The target is a TlpA family protein disulfide reductase from Bacteroidota.

Target sequence: MMNNRLNISLIEIGAPLPDWLLEPINEGQTLPTPKDYQGTPLLILFFSLGCPGCLGRAIPYANRVVYENGERINVLGIHTNFEGVDFDAAYFEKAKEEFYIRFPIFKDYNYDTTCLNYGAGGTPHWILVDEEGKVVYSIFGSDPNNGLLRLDLKISELLNT

Starting binder sequence: MNVYDMTIEEIKEWLLENIGEIALESFEDFIESVEEDGEEITADDIIKWLKGLQPKADELIEQ

Modelled complex:
């Protein structure tokens, strides 16, 4: 399927987050819905284990968000693969162990469906959602002096910290 | 030992031996990204990267 993400996004700041489409990493993994997160802010990370910015900066940052904020915010990782290369469940388990990933991760449906529907043209990409399920912020990148700094400020504002 | 007493190569070796190849790749990607920004990697940068990531990595911070 042709990728048309550059011109289309279903995300609108201040509006409810649209439903996502996910696949399990392991057989039997229960898939969440946006409703499961109502009542608590949610940070969504679109990432790839084949993406240097994701491995070097985004995943460690997402872990720190969980570590520093605890139950005040949920983090959800959605593995997106624009090249169509699929990592197997064993590789995901290895990554989860080595990073000690502190947040649930899932595959995007058909590699990149939710990523494209949310207007994310690449990885890493972040979507911040408030406790009412409304989109607060959307930003690309892992630059600690730009994208991550801006994201960190938005999280602090949302959590009143 | 801790980050202040180690070279980058020693940290890489520690990560591979004590955690794994994906953690090593992540560290290498982190180092490369700092250098691409035109900066020199510092011990404080590495400590921040290690904090909260993998509990075993706290061994490199606590000294």
């Amino acid at each position: 399927m042709m990728n048309n993400r550059l011109n289309i996004s279903l995300i609108e700041i201040g509006a409810p987050l649209p439903d996502w489409l996910l696949e399990p990493i392991n057989e039997g993994q229960t898939l969440p819905t946006p409703k499961d997160y109502q009542g608590t802010p949610l940070l969504i990370l679109f990432f790839s284990l084949g993406c240097p910015g994701c491995l070097g900066r985004a995943i460690p940052y997402a872990n720190r968000v969980v570590y520093e904020n605890g139950e005040r915010i949920n983090v959800l990782g959605i593995h997106t693969n624009f090249e169509g290369v699929d990592f197997d469940a064993a590789y995901f388990e290895k990554a989860k162990e080595e990073f000690y990933i502190r947040f649930p991760i899932f595959k995007d449906y058909n590699y990149d469906t939710t990523c494209l529907n949310y207007g994310a043209g690449g990885t890493p990409h972040w979507i911040l959602v408030d406790e009412e399920g409304k989109v607060v912020y959307s930003i690309f990148g892992s630059d600690p002096n730009n994208g991550l700094l801006r994201l960190d400020l938005k999280i602090s504002e949302l959590l009143n910290t | 030992m801790n980050v202040y007493d180690m070279t980058i190569e020693e940290i890489k070796e520690w990560l591979l031996e004590n955690i794994g190849e994906i953690a090593l790749e992540s560290f290498e990607d982190f180092i490369e990204s700092v250098e691409e920004d035109g900066e020199e990697i510092t011990a404080d940068d590495i400590i921040k990267w290690l904090k909260g990531l993998q509990p075993k990595a706290d061994e490199l911070i606590e000294q």

All structures and outcomes described here were computed predictions, not laboratory measurements.

The first variant was Glu25→Phe/Trp49→Ile. Binder Glu25, in helix 2, grazed target Tyr91, and binder Trp49, in helix 3, grazed target Gly56. The pair was predicted to weaken binding sharply, so the starting design remained the reference, the best design so far. No reliable complex emerged, and such light original contacts did not explain the loss.

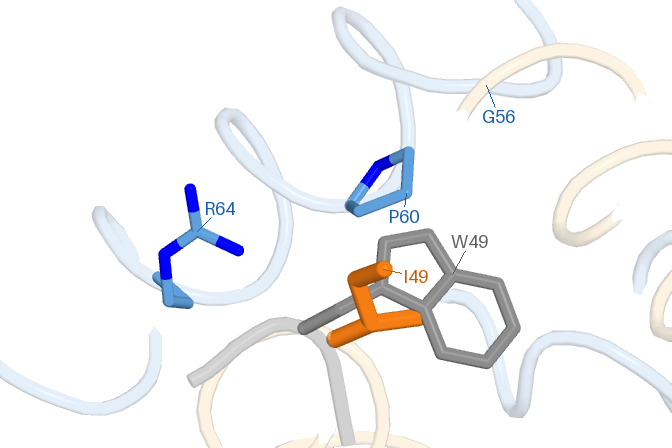
Trp49→Ile laid onto the earlier design's pose near target Gly56, Pro60 and Arg64, with the old side chain gray, the new one orange and target residues blue. Dashes in these pictures mark polar contacts in a single prediction; the text goes by what most predictions agree on, which may be fewer bonds.

In Ile22→Gln/Lys51→Ile, the helix 2 isoleucine had nestled among target Tyr91, Lys94, Ala95, Glu98 and Phe99, while Lys51 in helix 3 had no lasting partner. The predicted effect was strongly negative, and the binder's placement became uncertain. A polar amide plausibly suited this largely nonpolar niche poorly, although the second mutation could have contributed.

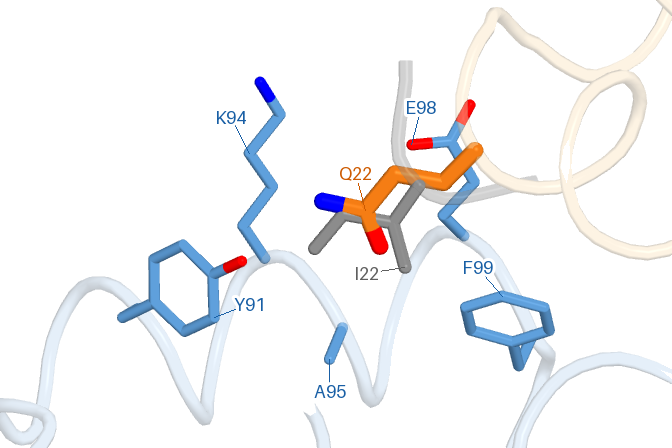
Ile22→Gln with target Tyr91, Lys94, Ala95, Glu98 and Phe99.

Pro55→Asp replaced a helix 4 residue that rested against target Tyr100. Predicted binding fell steeply, with no dependable arrangement of the chains. Aspartate probably offered the aromatic ring a poor substitute for proline's rigid, nonpolar surface.

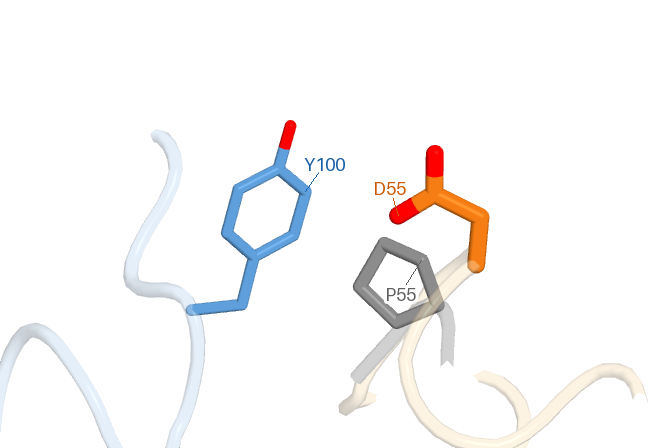
Pro55→Asp beside target Tyr100.

Ala23→Tyr/Leu53→Tyr altered a helix 2 residue whose backbone hydrogen-bonded to target Glu98 and a loop residue lying against target Phe99. This variant was predicted to bind far more weakly and could not be placed with confidence. Either bulky ring might have crowded the interface.

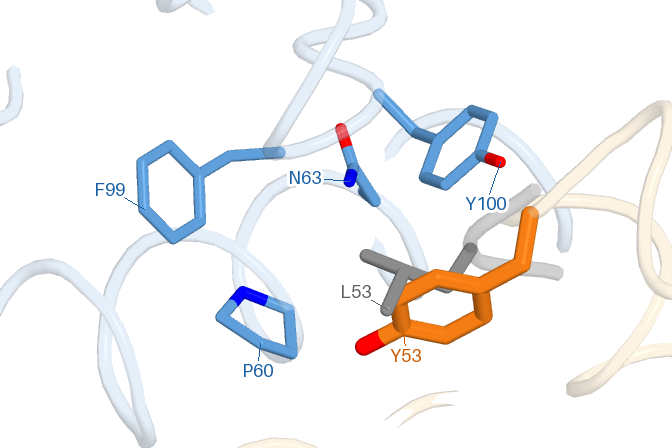
Leu53→Tyr with target Pro60, Asn63, Phe99 and Tyr100.

Leu53→Arg changed only the loop leucine that touched target Phe99. Predicted binding was essentially unchanged, and the mutation was not kept. The arginine lay along target Gly56 and Pro60 and hydrogen-bonded to the backbone of target Leu55 and Gly56. Binder Gly52 gained a backbone hydrogen bond to target Asn63, while binder Gln54 lost its bond to the backbone of target Glu98. Gains and losses apparently balanced.

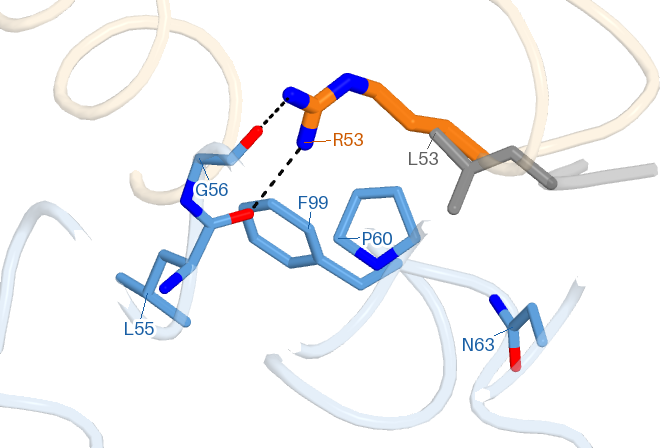
Leu53→Arg with target Leu55, Gly56, Pro60, Asn63 and Phe99.

Next came Glu21→Arg/Lys48→Phe. Glu21, in helix 2, formed a salt bridge with target Lys94 and a backbone hydrogen bond to target Glu98; Lys48, in helix 3, had no consistent contact. The predicted effect was heavily negative, leaving no trustworthy complex. Charge reversal beside Lys94 was one possible cause, but it could not be separated from the new phenylalanine.

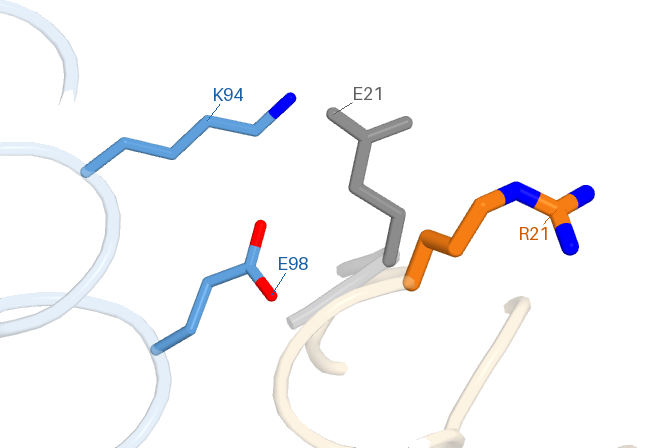
Glu21→Arg near target Lys94 and Glu98.

Ile19→His replaced the helix 1 residue that leaned on target Glu98. This mutation alone was predicted to weaken binding greatly, and the binder found no well-defined position. An aliphatic side chain may have fitted here better than a flat, polar ring.

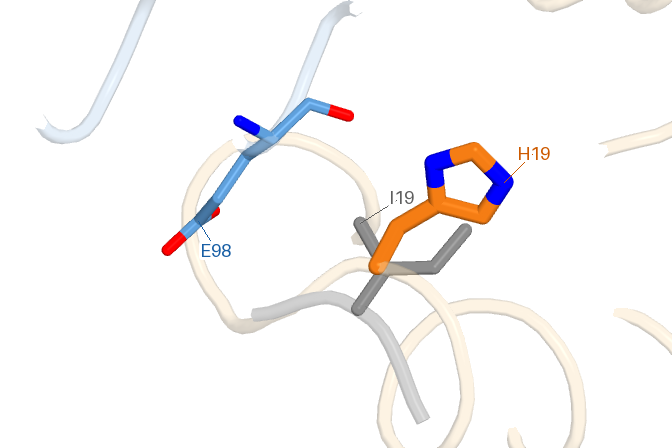
Ile19→His beside target Glu98.

Ile19→Pro/Gly20→Ala changed the same isoleucine and the following loop glycine, which brushed target Glu98. Predicted binding dropped sharply, and the docking was again uncertain. Both mutations restrict the backbone, and either may have distorted the turn leading to binder residues 21 to 23, whose backbone hydrogen-bonded to Glu98.

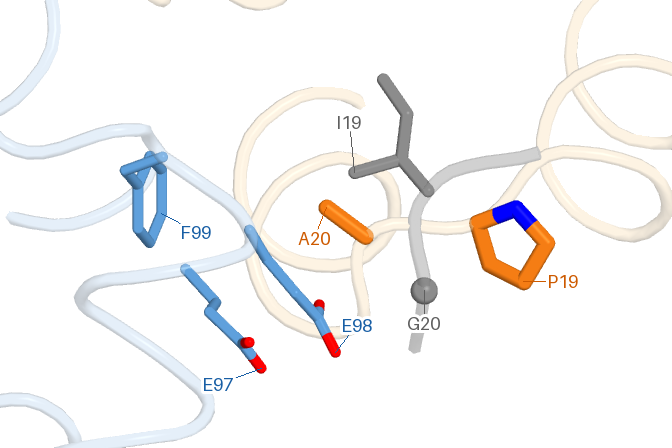
Ile19→Pro/Gly20→Ala laid onto the earlier design's pose near target Glu97, Glu98 and Phe99.

Asp29→Tyr altered a helix 2 residue in contact with target Pro52. It was predicted to strengthen binding and became the reference. The tyrosine covered both Pro52 and target Leu55, a nonpolar patch that likely favored a ring over a carboxylate. Elsewhere, binder Phe30 met target Arg57, binder Glu39 hydrogen-bonded to target Asn145, and the backbone of binder Lys48 bonded to target Arg64. Binder Gln54 lost its bond to the backbone of target Glu98.

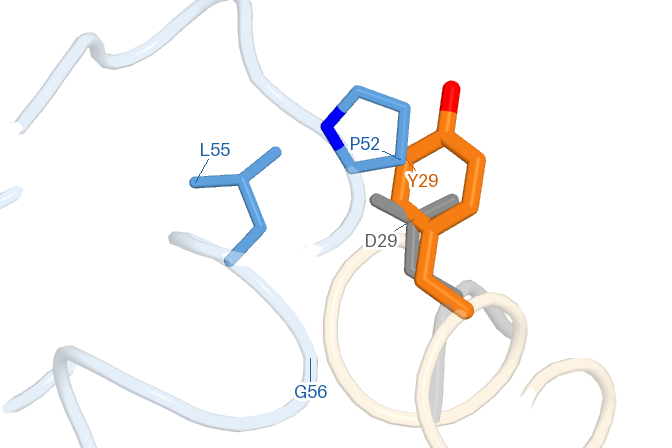
Asp29→Tyr with target Pro52, Leu55 and Gly56.

Lys48→Arg modified the helix 3 residue that now lay against target Arg64 and bonded to it through the backbone. The predicted effect was neutral, so lysine stayed. The arginine made a salt bridge with target Asp152 but also put its positive charge near Arg64, which perhaps canceled the benefit.

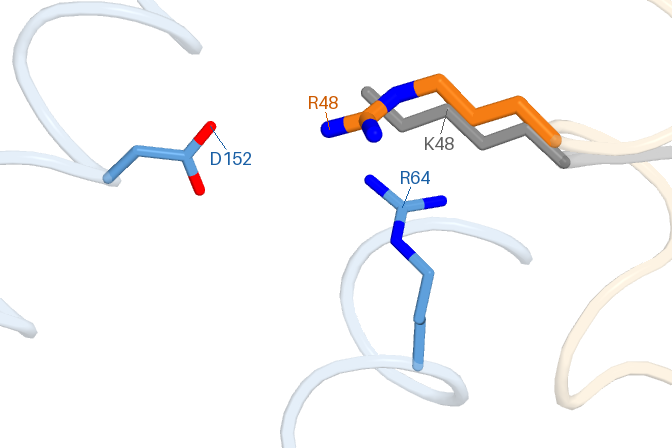
Lys48→Arg with target Arg64 and Asp152.

Phe30→Tyr added a hydroxyl to a helix 2 ring resting on target Gly56 and Arg57. Predicted binding hardly moved, and the reference stood. Tyrosine made the same contacts, suggesting that the hydroxyl added little.

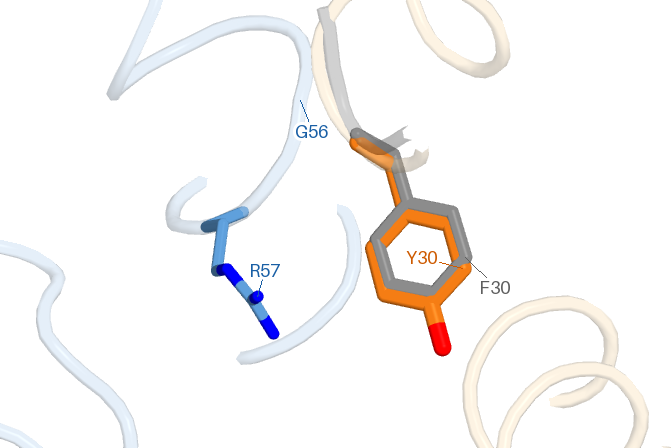
Phe30→Tyr with target Gly56 and Arg57.

Ser26→Gly/Ser33→Leu replaced two helix 2 serines. Ser26 touched target Leu55 and Phe99 and hydrogen-bonded to the Leu55 backbone, while Ser33 hydrogen-bonded to target Arg57. The predicted effect was positive, and both mutations were carried forward. Gly26 only skimmed target Leu55, Gly56 and Phe99, and Leu33 lay against Arg57. Binder Asp37 gained a salt bridge with Arg57, binder Trp49 reached Phe99, and the backbone of binder Gln54 bonded to target Arg102. Binder Phe30 lost contact with Arg57, and Gln54 lost a bond to the backbone of target Glu97. Glycine may have let the helix settle differently while leucine covered the arginine's nonpolar stem, but neither mutation was tested alone.

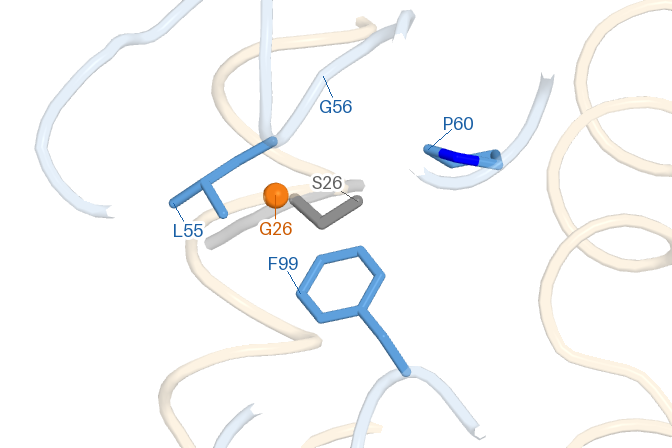
Ser26→Gly with target Leu55, Gly56, Pro60 and Phe99.

Ile19→Leu exchanged the helix 1 residue against target Glu98 for its isomer. Binding was predicted to stay about level, and isoleucine was retained. Leucine touched Glu98 only lightly, and binder Trp49 slipped away from target Phe99. Its tolerance fitted a preference for aliphatic residues here, although histidine and proline had been tried in an earlier reference.

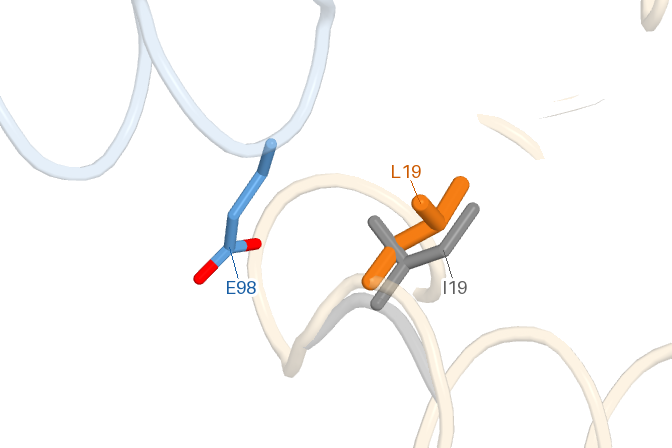
Ile19→Leu beside target Glu98.

Ile22→Asn/Asp37→Glu changed two helix 2 residues: the isoleucine in the niche around target Tyr91 and Phe99, and the aspartate that paired with target Arg57 near the like charge of target Asp143. The variant was predicted to weaken binding severely. Glu37 preserved the aspartate's interactions, whereas Asn22 touched only target Glu98, adding a hydrogen bond to it. Binder Leu33 reached target Gly56, and binder Trp49 left Phe99. The vacated niche was the likelier cause, consistent with the earlier glutamine variant, though neither isolated position 22.

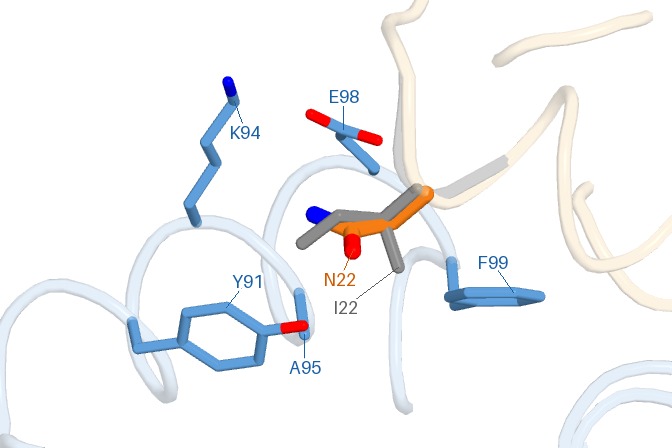
Ile22→Asn with target Tyr91, Lys94, Ala95, Glu98 and Phe99.

Glu21→Arg/Glu39→Trp replaced the binder's salt-bridge partner for target Lys94 and a loop glutamate hydrogen-bonded to target Asn145. The predicted effect was negligible, and neither mutation was kept. Arg21 lost Lys94 but held the backbone bond to target Glu98, Trp39 rested on Asn145, and binder Glu25 lost contact with target Leu55. The salt bridge thus seemed dispensable in this setting. The earlier loss with Arg21 may have reflected Lys48→Phe or a less tolerant starting design.

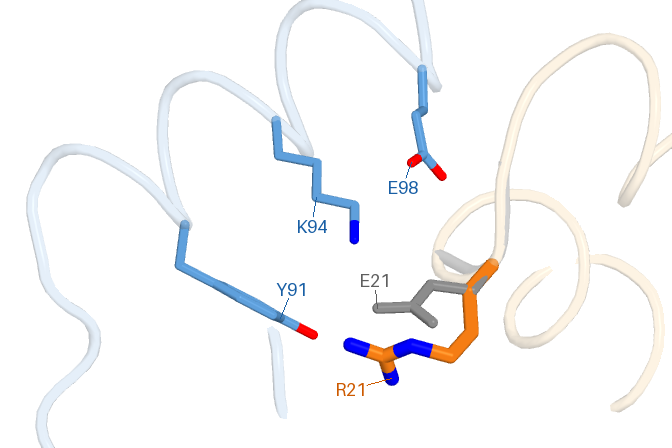
Glu21→Arg with target Tyr91, Lys94 and Glu98.

In Trp49→Phe/Gln54→His, the helix 3 tryptophan had touched target Pro60 and Phe99 and hydrogen-bonded to the backbone of target Gly56. The loop glutamine had bonded through its own backbone to target Arg102. Together the mutations were predicted to strengthen binding, giving a new reference. Phe49 sat against Gly56 and Pro60, and His54 against target Glu98 and Tyr100, while binder Lys56 lost contact with Tyr100. Close-fitting rings may have outweighed the lost hydrogen bonds, though the gain could not be assigned to either mutation.

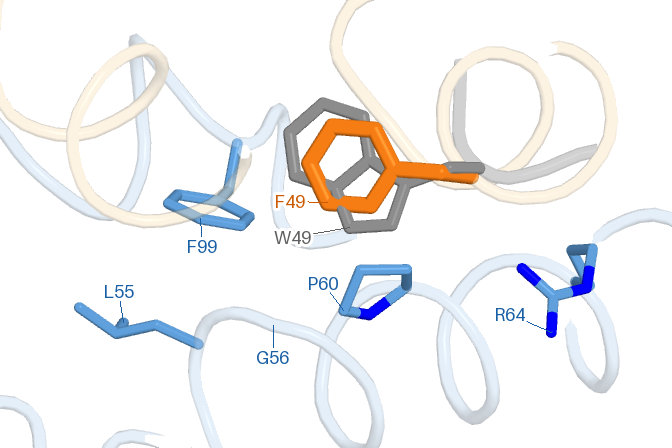
Trp49→Phe with target Leu55, Gly56, Pro60, Arg64 and Phe99.

Leu33→Ile/Pro55→Gly altered the binder residues resting on target Arg57 and Tyr100, respectively. The predicted effect was strongly negative, and the reference was retained. Ile33 still met Arg57, but Gly55 had no stable contact. Binder His54 gained contacts with target Tyr67 and Arg102, binder Lys56 bonded to the backbone of target Glu97, and binder Lys48 no longer lay against target Arg64. Given the result for Pro55→Asp alone, losing the proline was the more probable cause.

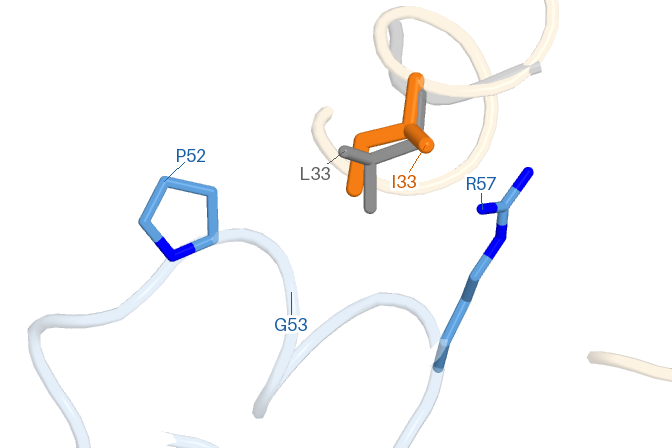
Leu33→Ile with target Pro52, Gly53 and Arg57.

The best design overall carried Ser26→Gly/Asp29→Tyr/Ser33→Leu/Trp49→Phe/Gln54→His. It was predicted to bind far more strongly than the starting design, with a confidently modelled interface.

Final binder sequence: MNVYDMTIEEIKEWLLENIGEIALEGFEYFIELVEEDGEEITADDIIKFLKGLHPKADELIEQ

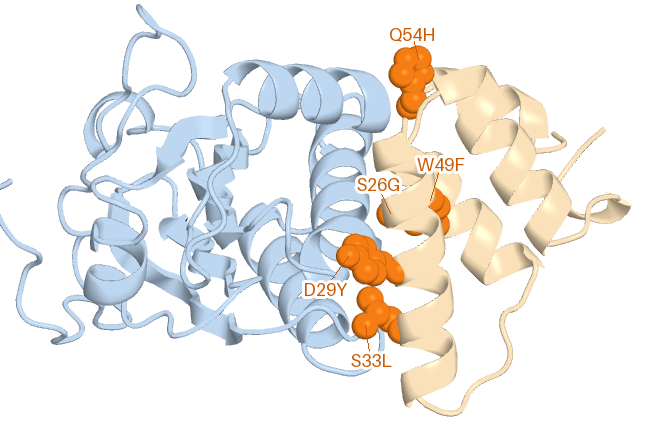
The whole final complex, with the target pale blue, the binder pale orange and side chains that differ from the start shown as orange spheres.

The predictions favored a binder that covered two helical stretches of the target and the loop at Tyr100 with well-fitted, mostly nonpolar side chains. On one side, they favored isoleucine at binder position 22 in the niche by target Tyr91, Ala95 and Phe99, an aliphatic residue at 19, backbone hydrogen bonds from 21 to 23 to target Glu98, and proline at 55 against target Tyr100. On the other, they favored tyrosine at binder position 29 over target Pro52 and Leu55, with binder Asp37 paired to target Arg57. Binder Gly26 with Leu33, and Phe49 with His54, were favored as pairs.

Exchanges among polar contacts at binder positions 21, 39, 48 and 53 could be tolerated but brought no predicted gain. The clearest mutations to avoid were Ile19→His and Pro55→Asp. Evidence from paired mutations also argued against polar amides at binder position 22, glycine at 55, a more constrained turn at 19 and 20, and tyrosines at 23 and 53 together.